The target is a DUF3310 domain-containing protein from an unclassified Lactobacillus.

Target sequence: MEVYDDVNNPRHYTEYYPLQPIDVIENTQMSYNLGQIFKYLVRAPYKNNELEDLKKAKYYVKLLKSEEIKNFLNFPFSKKYIYEFFEKALDKNALSPFIFFNAFDESFANKDDQSFVKLLKEQIESRIEYLS

Starting binder, a nanobody numbered sequentially along its chain: QVQLQESGGGLVQPGGSLRLSCAASGSISIIDIMGWYRQTPGNQRELVATINIVIIAKYADSLKGRFTISRENAENTVYLQMNSLKPEDTAIYYCKYRIVRGTGDEYYYWGQGTQVTVSS

Predicted starting complex, target first:
Amino acid sequence: MEVYDDVNNPRHYTEYYPLQPIDVIENTQMSYNLGQIFKYLVRAPYKNNELEDLKKAKYYVKLLKSEEIKNFLNFPFSKKYIYEFFEKALDKNALSPFIFFNAFDESFANKDDQSFVKLLKEQIESRIEYLS
Amino acid sequence: QVQLQESGGGLVQPGGSLRLSCAASGSISIIDIMGWYRQTPGNQRELVATINIVIIAKYADSLKGRFTISRENAENTVYLQMNSLKPEDTAIYYCKYRIVRGTGDEYYYWGQGTQVTVSS
Repeated sequence: MEVYDDVNNPRHYTEYYPLQPIDVIENTQMSYNLGQIFKYLVRAPYKNNELEDLKKAKYYVKLLKSEEIKNFLNFPFSKKYIYEFFEKALDKNALSPFIFFNAFDESFANKDDQSFVKLLKEQIESRIEYLS
Repeated sequence: QVQLQESGGGLVQPGGSLRLSCAASGSISIIDIMGWYRQTPGNQRELVATINIVIIAKYADSLKGRFTISRENAENTVYLQMNSLKPEDTAIYYCKYRIVRGTGDEYYYWGQGTQVTVSS
């Protein structure tokens, strides 16, 4: 029987994600801003108001700088943790989390920080528009 | 192993409609892109439409407004709604999936094709 740890492993993560978002953030050289984007996108369908979390993610996308994105994209273990996180995610129908996956997947091979930001922004805005 | 199977092709009169579907079976991971291509004899397969995992679609310019791609992630299925069909749309239609594993390795799979024939 699994025991929930509401402080370190909140239930909205453990119920849907075998790999915890904090473990991904800590093992992939995500900056604070990237970590917030990842956190808000992956929790958006499950915590409160999806629209509110998308707007918070959008705010942090505006704060991203090239160096922090390149650090994440160039870190060798980012590929492993990101792909494993989304492969093991239990809800493949939730769209907001996969915005992060798509932006990473499209940008990682060429280490393209500009495409990464562009895709995050466009897809978050598209999702916000749909929900509004 | 992943296998794709198209269905919904057939014979239709000009101006008619068809709905194609393609379902994946086997060891499925993340299907990040689903797409439709078509091919006439003697020609290369040409892109019709793609749709990514976050439901953003792209179409060949000549087909905008007549064809609509959609996907059902829970069923690993992609659809192509084809309206206002013309004889020029006669082709074998193929689905194609891009699948990514947790290793980050990417794999491409094609269906076997379904014939669409539009004849007056």

All structures and binding effects described here are computed rather than measured.

Problem: Binder Arg98, in CDR3, forms a salt bridge with target Asp105. If we swap in Arg98→Asn, is the binder predicted to hold the target any differently?

Solution: Yes, it loses much of its predicted hold, and the starting sequence remains the template on which designs are built. No reliable binding arrangement emerges, probably because short, neutral asparagine cannot replace the salt bridge.

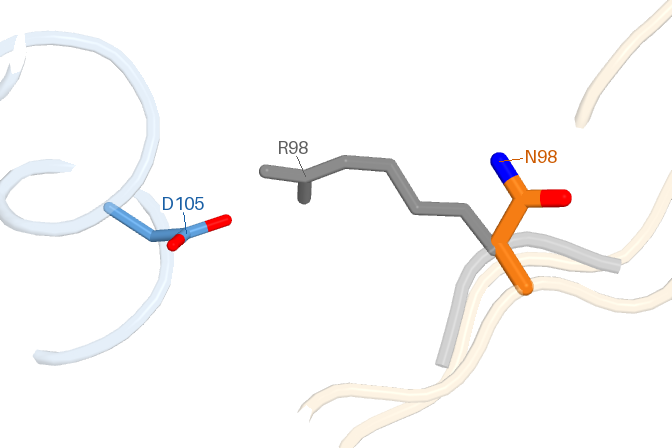
Arg98→Asn beside target Asp105, with the old side chain gray, the new one orange and the target blue. Only one of the repeated predictions is pictured each time, with dashes for its possible hydrogen bonds; the discussion ignores those that don't recur across predictions.

Problem: Is Arg98→Val, at the same position opposite target Asp105, a neutral mutation for predicted binding?

Solution: No, it is highly detrimental. Again the binder cannot be placed with confidence. Since polar and hydrophobic replacements both fail, arginine's charge and reach seem to matter.

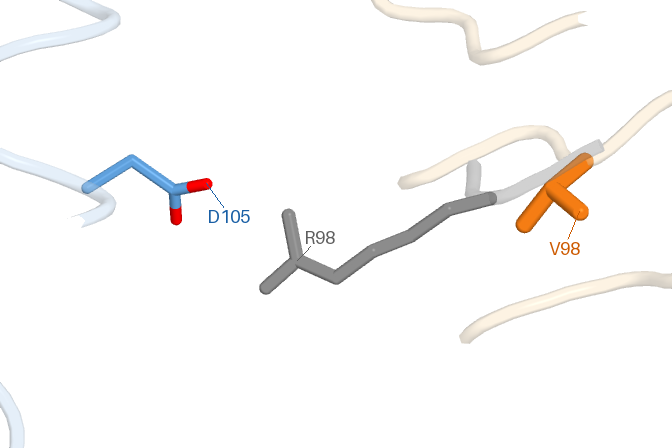
Arg98→Val beside target Asp105.

Problem: Binder Ile53, in CDR2, rests against target Phe98. Is the Ile53→Leu design expected to bind more tightly than the template?

Solution: No, it is expected to bind less tightly. Leucine keeps the contact with target Phe98 and adds Phe101, so the contacts alone do not explain the loss.

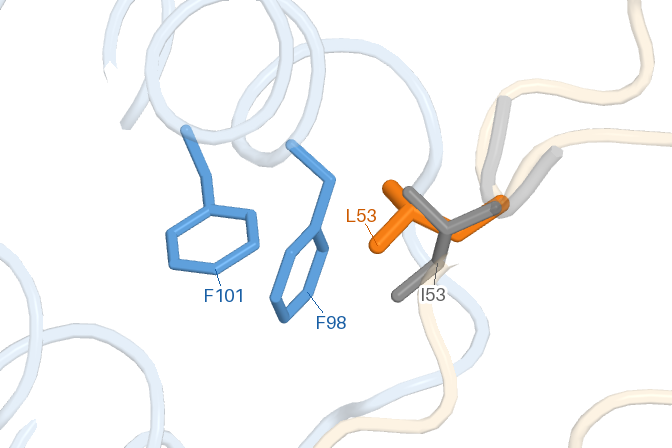
Ile53→Leu with target Phe98 and Phe101.

Problem: Binder Val100, in CDR3, lies against target Tyr83 and Phe101. Does swapping in Val100→Pro alter the modelled hold?

Solution: Not really; it is about the same, and the template stays. Proline keeps only the contact with target Phe101. Binder Ser29 loses target Glu87, and binder Arg98 switches its salt bridge from target Asp105 to Glu106. New backbone hydrogen bonds, from binder Arg101 and Gly102 to target Asp105 and Tyr83 respectively, may offset the losses.

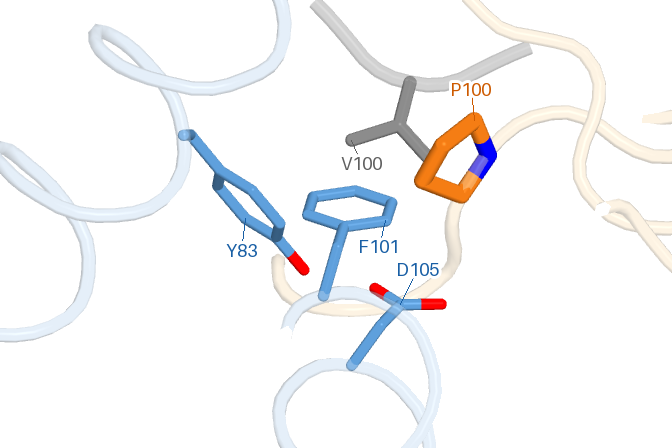
Val100→Pro with target Tyr83, Phe101 and Asp105.

Problem: Ile53→Ser puts a small polar residue where isoleucine meets target Phe98. Is this neutral as far as computed binding goes?

Solution: No, it is detrimental. Serine trades that contact for a hydrogen bond to target Asn102, while binder Asp32 settles against target Phe101. Taken with the leucine result, this suggests that isoleucine's shape matters as well as its hydrophobicity.

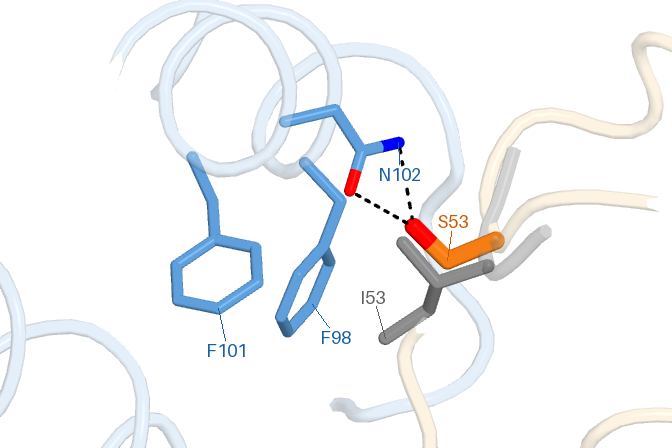
Ile53→Ser with target Phe98, Phe101 and Asn102.

Problem: The binder's own Glu106, in CDR3, has no lasting contact with the target. Is Glu106→Ser predicted to bind more tightly than the template?

Solution: Yes, predicted binding is tighter, and Ser106 joins the template. Serine makes no lasting contact either, so direct interactions do not account for the gain.

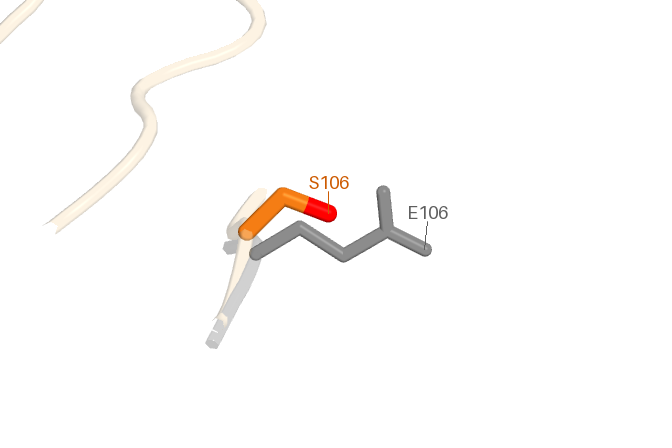
Glu106→Ser, with no target residue close enough to draw.

Problem: Next door, binder Asp105 also lacks a stable partner on the target. If we swap in Asp105→Thr, does the predicted hold change?

Solution: Yes, the predicted hold weakens, and the template is unchanged. Threonine finds no stable partner, although binder Arg98 gains a salt bridge to target Glu106. The contacts leave this loss unexplained.

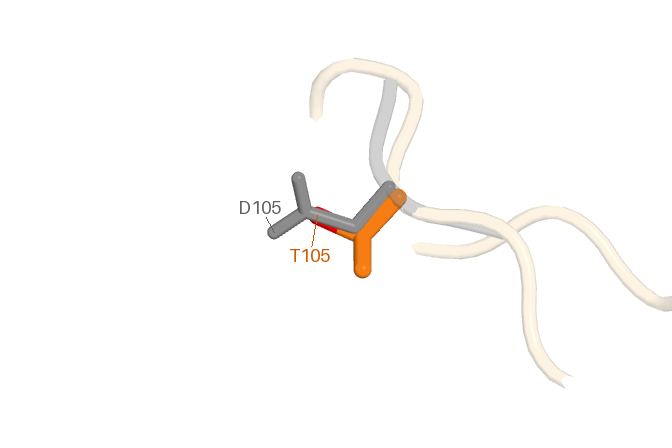
Asp105→Thr, with no target residue close enough to draw.

Problem: Binder Ser29 in CDR1 hydrogen-bonds to target Glu87, binder Ile55 in CDR2 touches target Leu95, and binder Arg101 in CDR3 grazes target Tyr83 and Glu87. Is combining Ser29→Phe, Ile55→Leu and Arg101→Lys neutral for predicted binding?

Solution: No, it is detrimental. Leucine and lysine preserve their predecessors' contacts, but phenylalanine does not engage the target consistently. The lost hydrogen bond is a plausible cause, though this design does not isolate it.

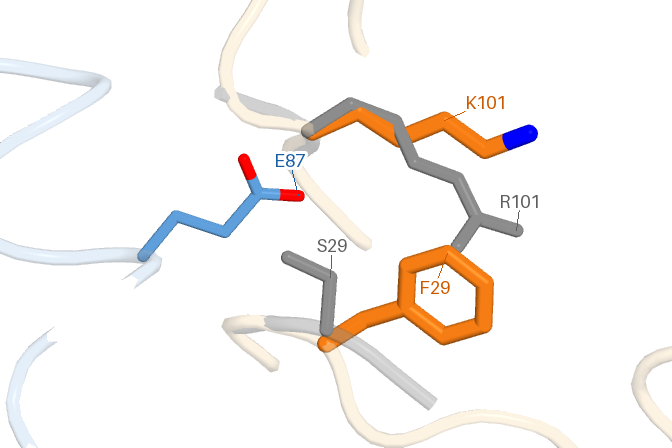
Ser29→Phe and Arg101→Lys with target Glu87.

Problem: Binder Asp32, in CDR1, sits near target Asp105 and Glu106, which are also negatively charged. Is Asp32→Asn computed to bind more tightly than the template?

Solution: Yes, computed binding tightens, and Asn32 is carried forward with Ser106. Asparagine hydrogen-bonds to target Asp105. Similar in size to aspartate but neutral, it probably relieves repulsion while offering the acidic patch a hydrogen-bond donor.

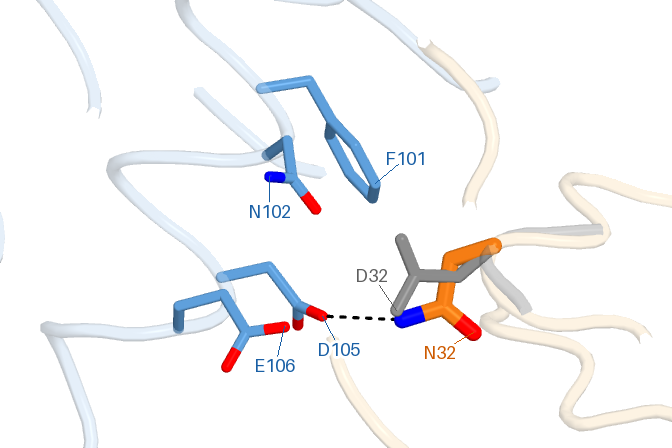
Asp32→Asn with target Phe101, Asn102, Asp105 and Glu106.

Problem: Binder Ile30, in CDR1, nestles against target Phe86, Glu87, Phe98 and Phe101. In CDR3, binder Thr103 brushes target Lys79 and Tyr83, and binder Asp105 just reaches that lysine. With Ile30→Phe, Thr103→Arg and Asp105→Thr swapped in, is the modelled hold any different?

Solution: Yes, the binder is predicted to hold on better, and all three mutations enter the template. Phenylalanine keeps isoleucine's partners and adds target Lys92, the arginine's backbone hydrogen-bonds to target Glu87, and the new threonine hydrogen-bonds to target Lys79. Binder Asn32 gains packing with target Phe101 and a hydrogen bond to Asn102, and binder Ile33 meets target Glu106. In exchange, binder Ser29, Ile55 and Ala74 lose interactions with target Glu87, Leu95 and Asn93, respectively.

An aromatic ring plausibly suits this phenylalanine-rich patch, but no single mutation can take the credit. Asp105→Thr is unfavorable alone in an earlier template, so its effect either depends on context or is outweighed here.

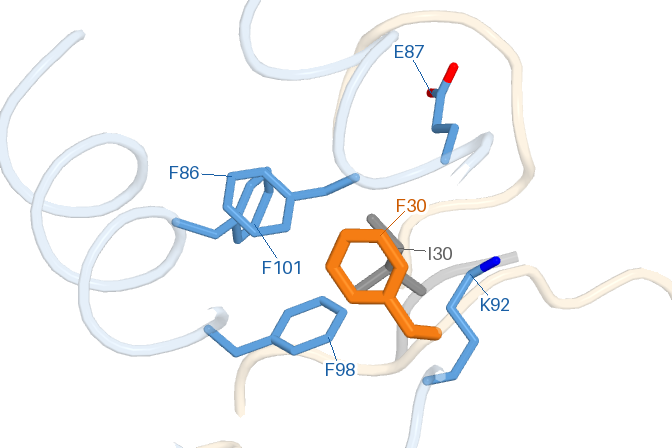
Ile30→Phe with target Phe86, Glu87, Lys92, Phe98 and Phe101.

Problem: Binder Ser29 now skims target Glu87 and Lys92, binder Phe30 covers the aromatic patch, and binder Arg103 bonds through its backbone to target Glu87. Are Ser29→Arg, Phe30→Ile and Arg103→Ser together neutral for predicted binding?

Solution: No, they are strongly detrimental. The new arginine leans on target Glu87, isoleucine gives up target Lys92 and Phe98, and the new serine's backbone bonds to target Lys79. Other contacts come and go. Reduced coverage of the aromatic patch may contribute, but the three effects cannot be separated.

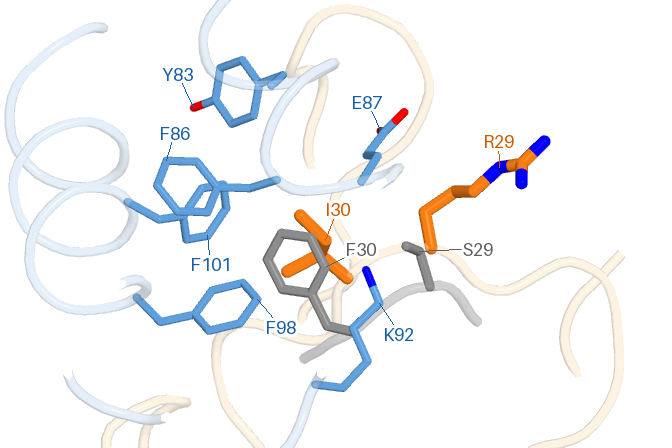
Phe30→Ile and Ser29→Arg with target Tyr83, Phe86, Glu87, Lys92, Phe98 and Phe101.

Problem: Besides Phe30 on the aromatic patch, the binder has Val100 against target Tyr83, Glu87 and Phe101, and Gly102 lightly touching that glutamate. Is a design with Phe30→Gln, Val100→Phe and Gly102→Thr expected to bind more tightly than the template?

Solution: No, expected binding is far weaker. The complex is too uncertain to assign contacts. Polar glutamine may suit the aromatic patch poorly, and the bulkier CDR3 residues may crowd the interface.

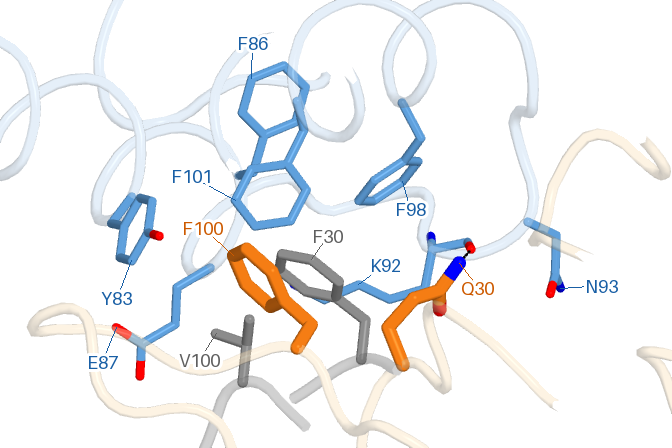
Phe30→Gln and Val100→Phe with target residues including Tyr83, Phe86, Phe98 and Phe101.

Problem: Binder Ile53 contacts target Phe98, its neighbor Val54 sits among target Leu95, Phe98, Ile99 and Gln123, and binder Gly102 grazes target Glu87. If we swap in Ile53→Asn, Val54→Phe and Gly102→Tyr, does the computed hold change?

Solution: Yes, the computed hold drops sharply, with no dependable placement of the binder. Possibly asparagine sacrifices hydrophobic packing while the two large rings fail to fit where small residues sat.

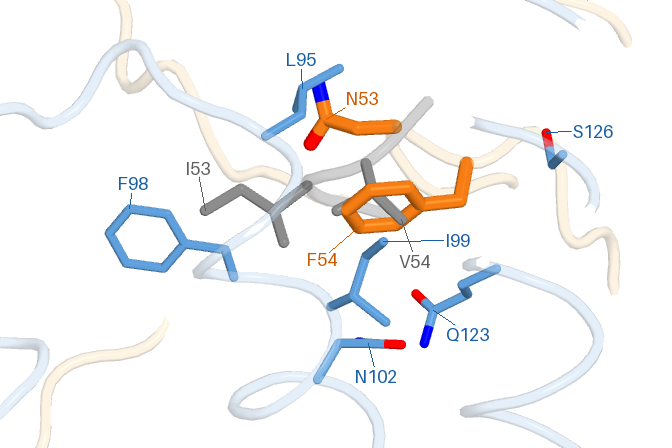
Val54→Phe and Ile53→Asn with target Leu95, Phe98, Ile99, Asn102, Gln123 and Ser126.

Problem: Binder Lys58, in CDR2, lies near the similarly charged target Lys118. Binder Thr105 hydrogen-bonds to target Lys79, and binder Ser106 now makes backbone and side-chain hydrogen bonds to target Tyr83. Is combining Lys58→Arg, Thr105→Val and Ser106→Asn neutral for modelled binding?

Solution: No, it is severely detrimental. Arginine gains a salt bridge to target Glu122, but valine loses target Lys79 and asparagine scarcely reaches target Tyr83. Binder Asn32 and Ile33 also lose target Asn102 and Glu106, respectively. Removing the two hydroxyl groups may cost more than the salt bridge returns.

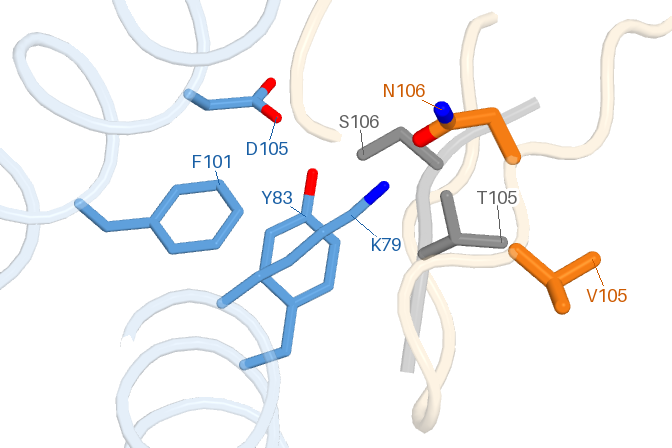
Ser106→Asn and Thr105→Val with target Lys79, Tyr83, Phe101 and Asp105.

Problem: Binder Asn32 touches target Phe101 and hydrogen-bonds to target Asn102 and Asp105. Binder Asn52, in CDR2, rests on target Asn102 and hydrogen-bonds to target Gln123, while binder Thr105 bonds to target Lys79. Is a design with Asn32→Thr, Asn52→His and Thr105→Ser predicted to bind more tightly than the template?

Solution: No, it is predicted to bind far less tightly. The new threonine retains only target Phe101, histidine touches and hydrogen-bonds to target Asn102 but loses Gln123, and serine makes only glancing contacts. The thinner hydrogen-bond network is a likely shared cause.

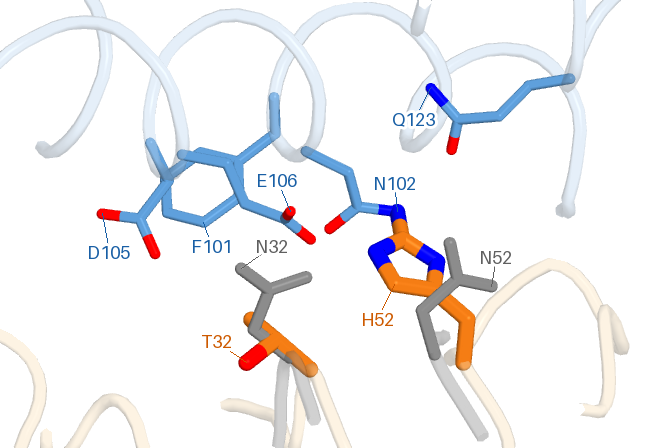
Asn32→Thr and Asn52→His with target Phe101, Asn102, Asp105, Glu106 and Gln123.

Problem: Binder Ser29 skims target Glu87 and Lys92, binder Val54 contacts target Leu95, Phe98, Ile99 and Gln123, and binder Gly102 brushes target Glu87. Does swapping in Ser29→Tyr, Val54→Gly and Gly102→Ala alter the predicted hold?

Solution: Yes, much of the predicted hold is lost. The binder shifts on the target, rearranging other contacts. Tyrosine and alanine only graze target Glu87, and the new glycine hardly reaches target Leu95. Losing valine's hydrophobic packing is the likeliest explanation, though that mutation is not tested alone.

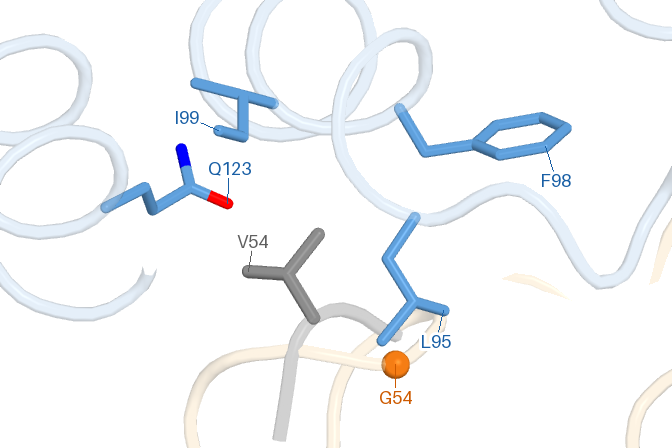
Val54→Gly with target Leu95, Phe98, Ile99 and Gln123.

Problem: Binder Val100 lies against target Tyr83, Glu87 and Phe101. Is Val100→Thr neutral as far as predicted binding goes?

Solution: No, it is detrimental. Threonine keeps target Tyr83 and Glu87 but loses Phe101, and binder Asn32 and Ile33 lose target Asn102 and Glu106, respectively. Proline, which keeps the Phe101 contact, is tolerated in the starting template, so a nonpolar surface facing that ring appears to be what counts.

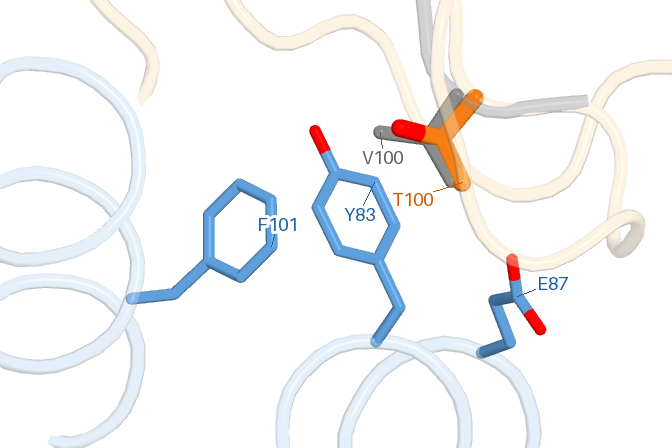
Val100→Thr with target Tyr83, Glu87 and Phe101.

The best design overall carries Ile30→Phe, Asp32→Asn, Thr103→Arg, Asp105→Thr and Glu106→Ser. It is predicted to bind far better than the starting nanobody, through a confidently modelled interface.

Final sequence: QVQLQESGGGLVQPGGSLRLSCAASGSISFINIMGWYRQTPGNQRELVATINIVIIAKYADSLKGRFTISRENAENTVYLQMNSLKPEDTAIYYCKYRIVRGRGTSYYYWGQGTQVTVSS

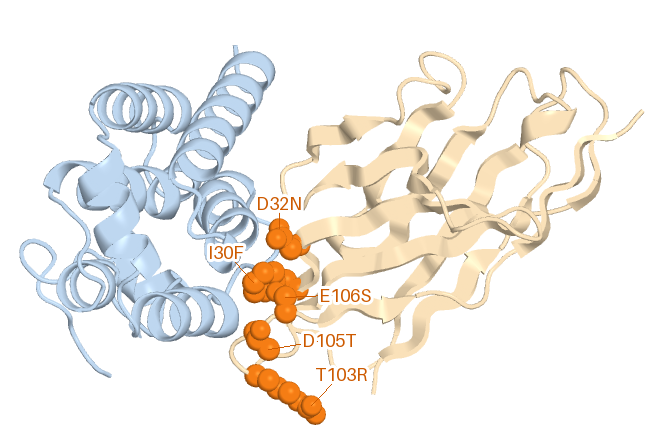
The whole final complex, with the target pale blue, the binder pale orange and side chains that differ from the start as orange spheres.

The predictions favor a binder with a closely fitted hydrophobic center. Binder Phe30 covers target Phe86, Phe98 and Phe101, binder Ile53 meets target Phe98, and binder Val54 sits among target Leu95, Phe98 and Ile99. Binder position 100 does best with a compact nonpolar residue facing target Phe101.

Around that center, they favor complementary polar groups. Target Asp105 is best met by a long, positive arginine at binder position 98 and a neutral asparagine at 32. Binder Asn52 hydrogen-bonds to target Gln123, small hydroxyl-bearing residues at binder positions 105 and 106 engage target Lys79 and Tyr83, and the backbone of binder Arg103 and Gly104 bonds to target Glu87. Support for binder Phe30, Asn52, Val54, Arg103 and Thr105 comes only from combined mutations and is less certain.

On the binder, the predictions argue against removing Arg98, placing a negative charge at 32, reshaping Ile53 or making position 100 polar. More tentatively, they discourage a much larger or smaller residue at 54 and the loss of the hydroxyl groups at 105 and 106.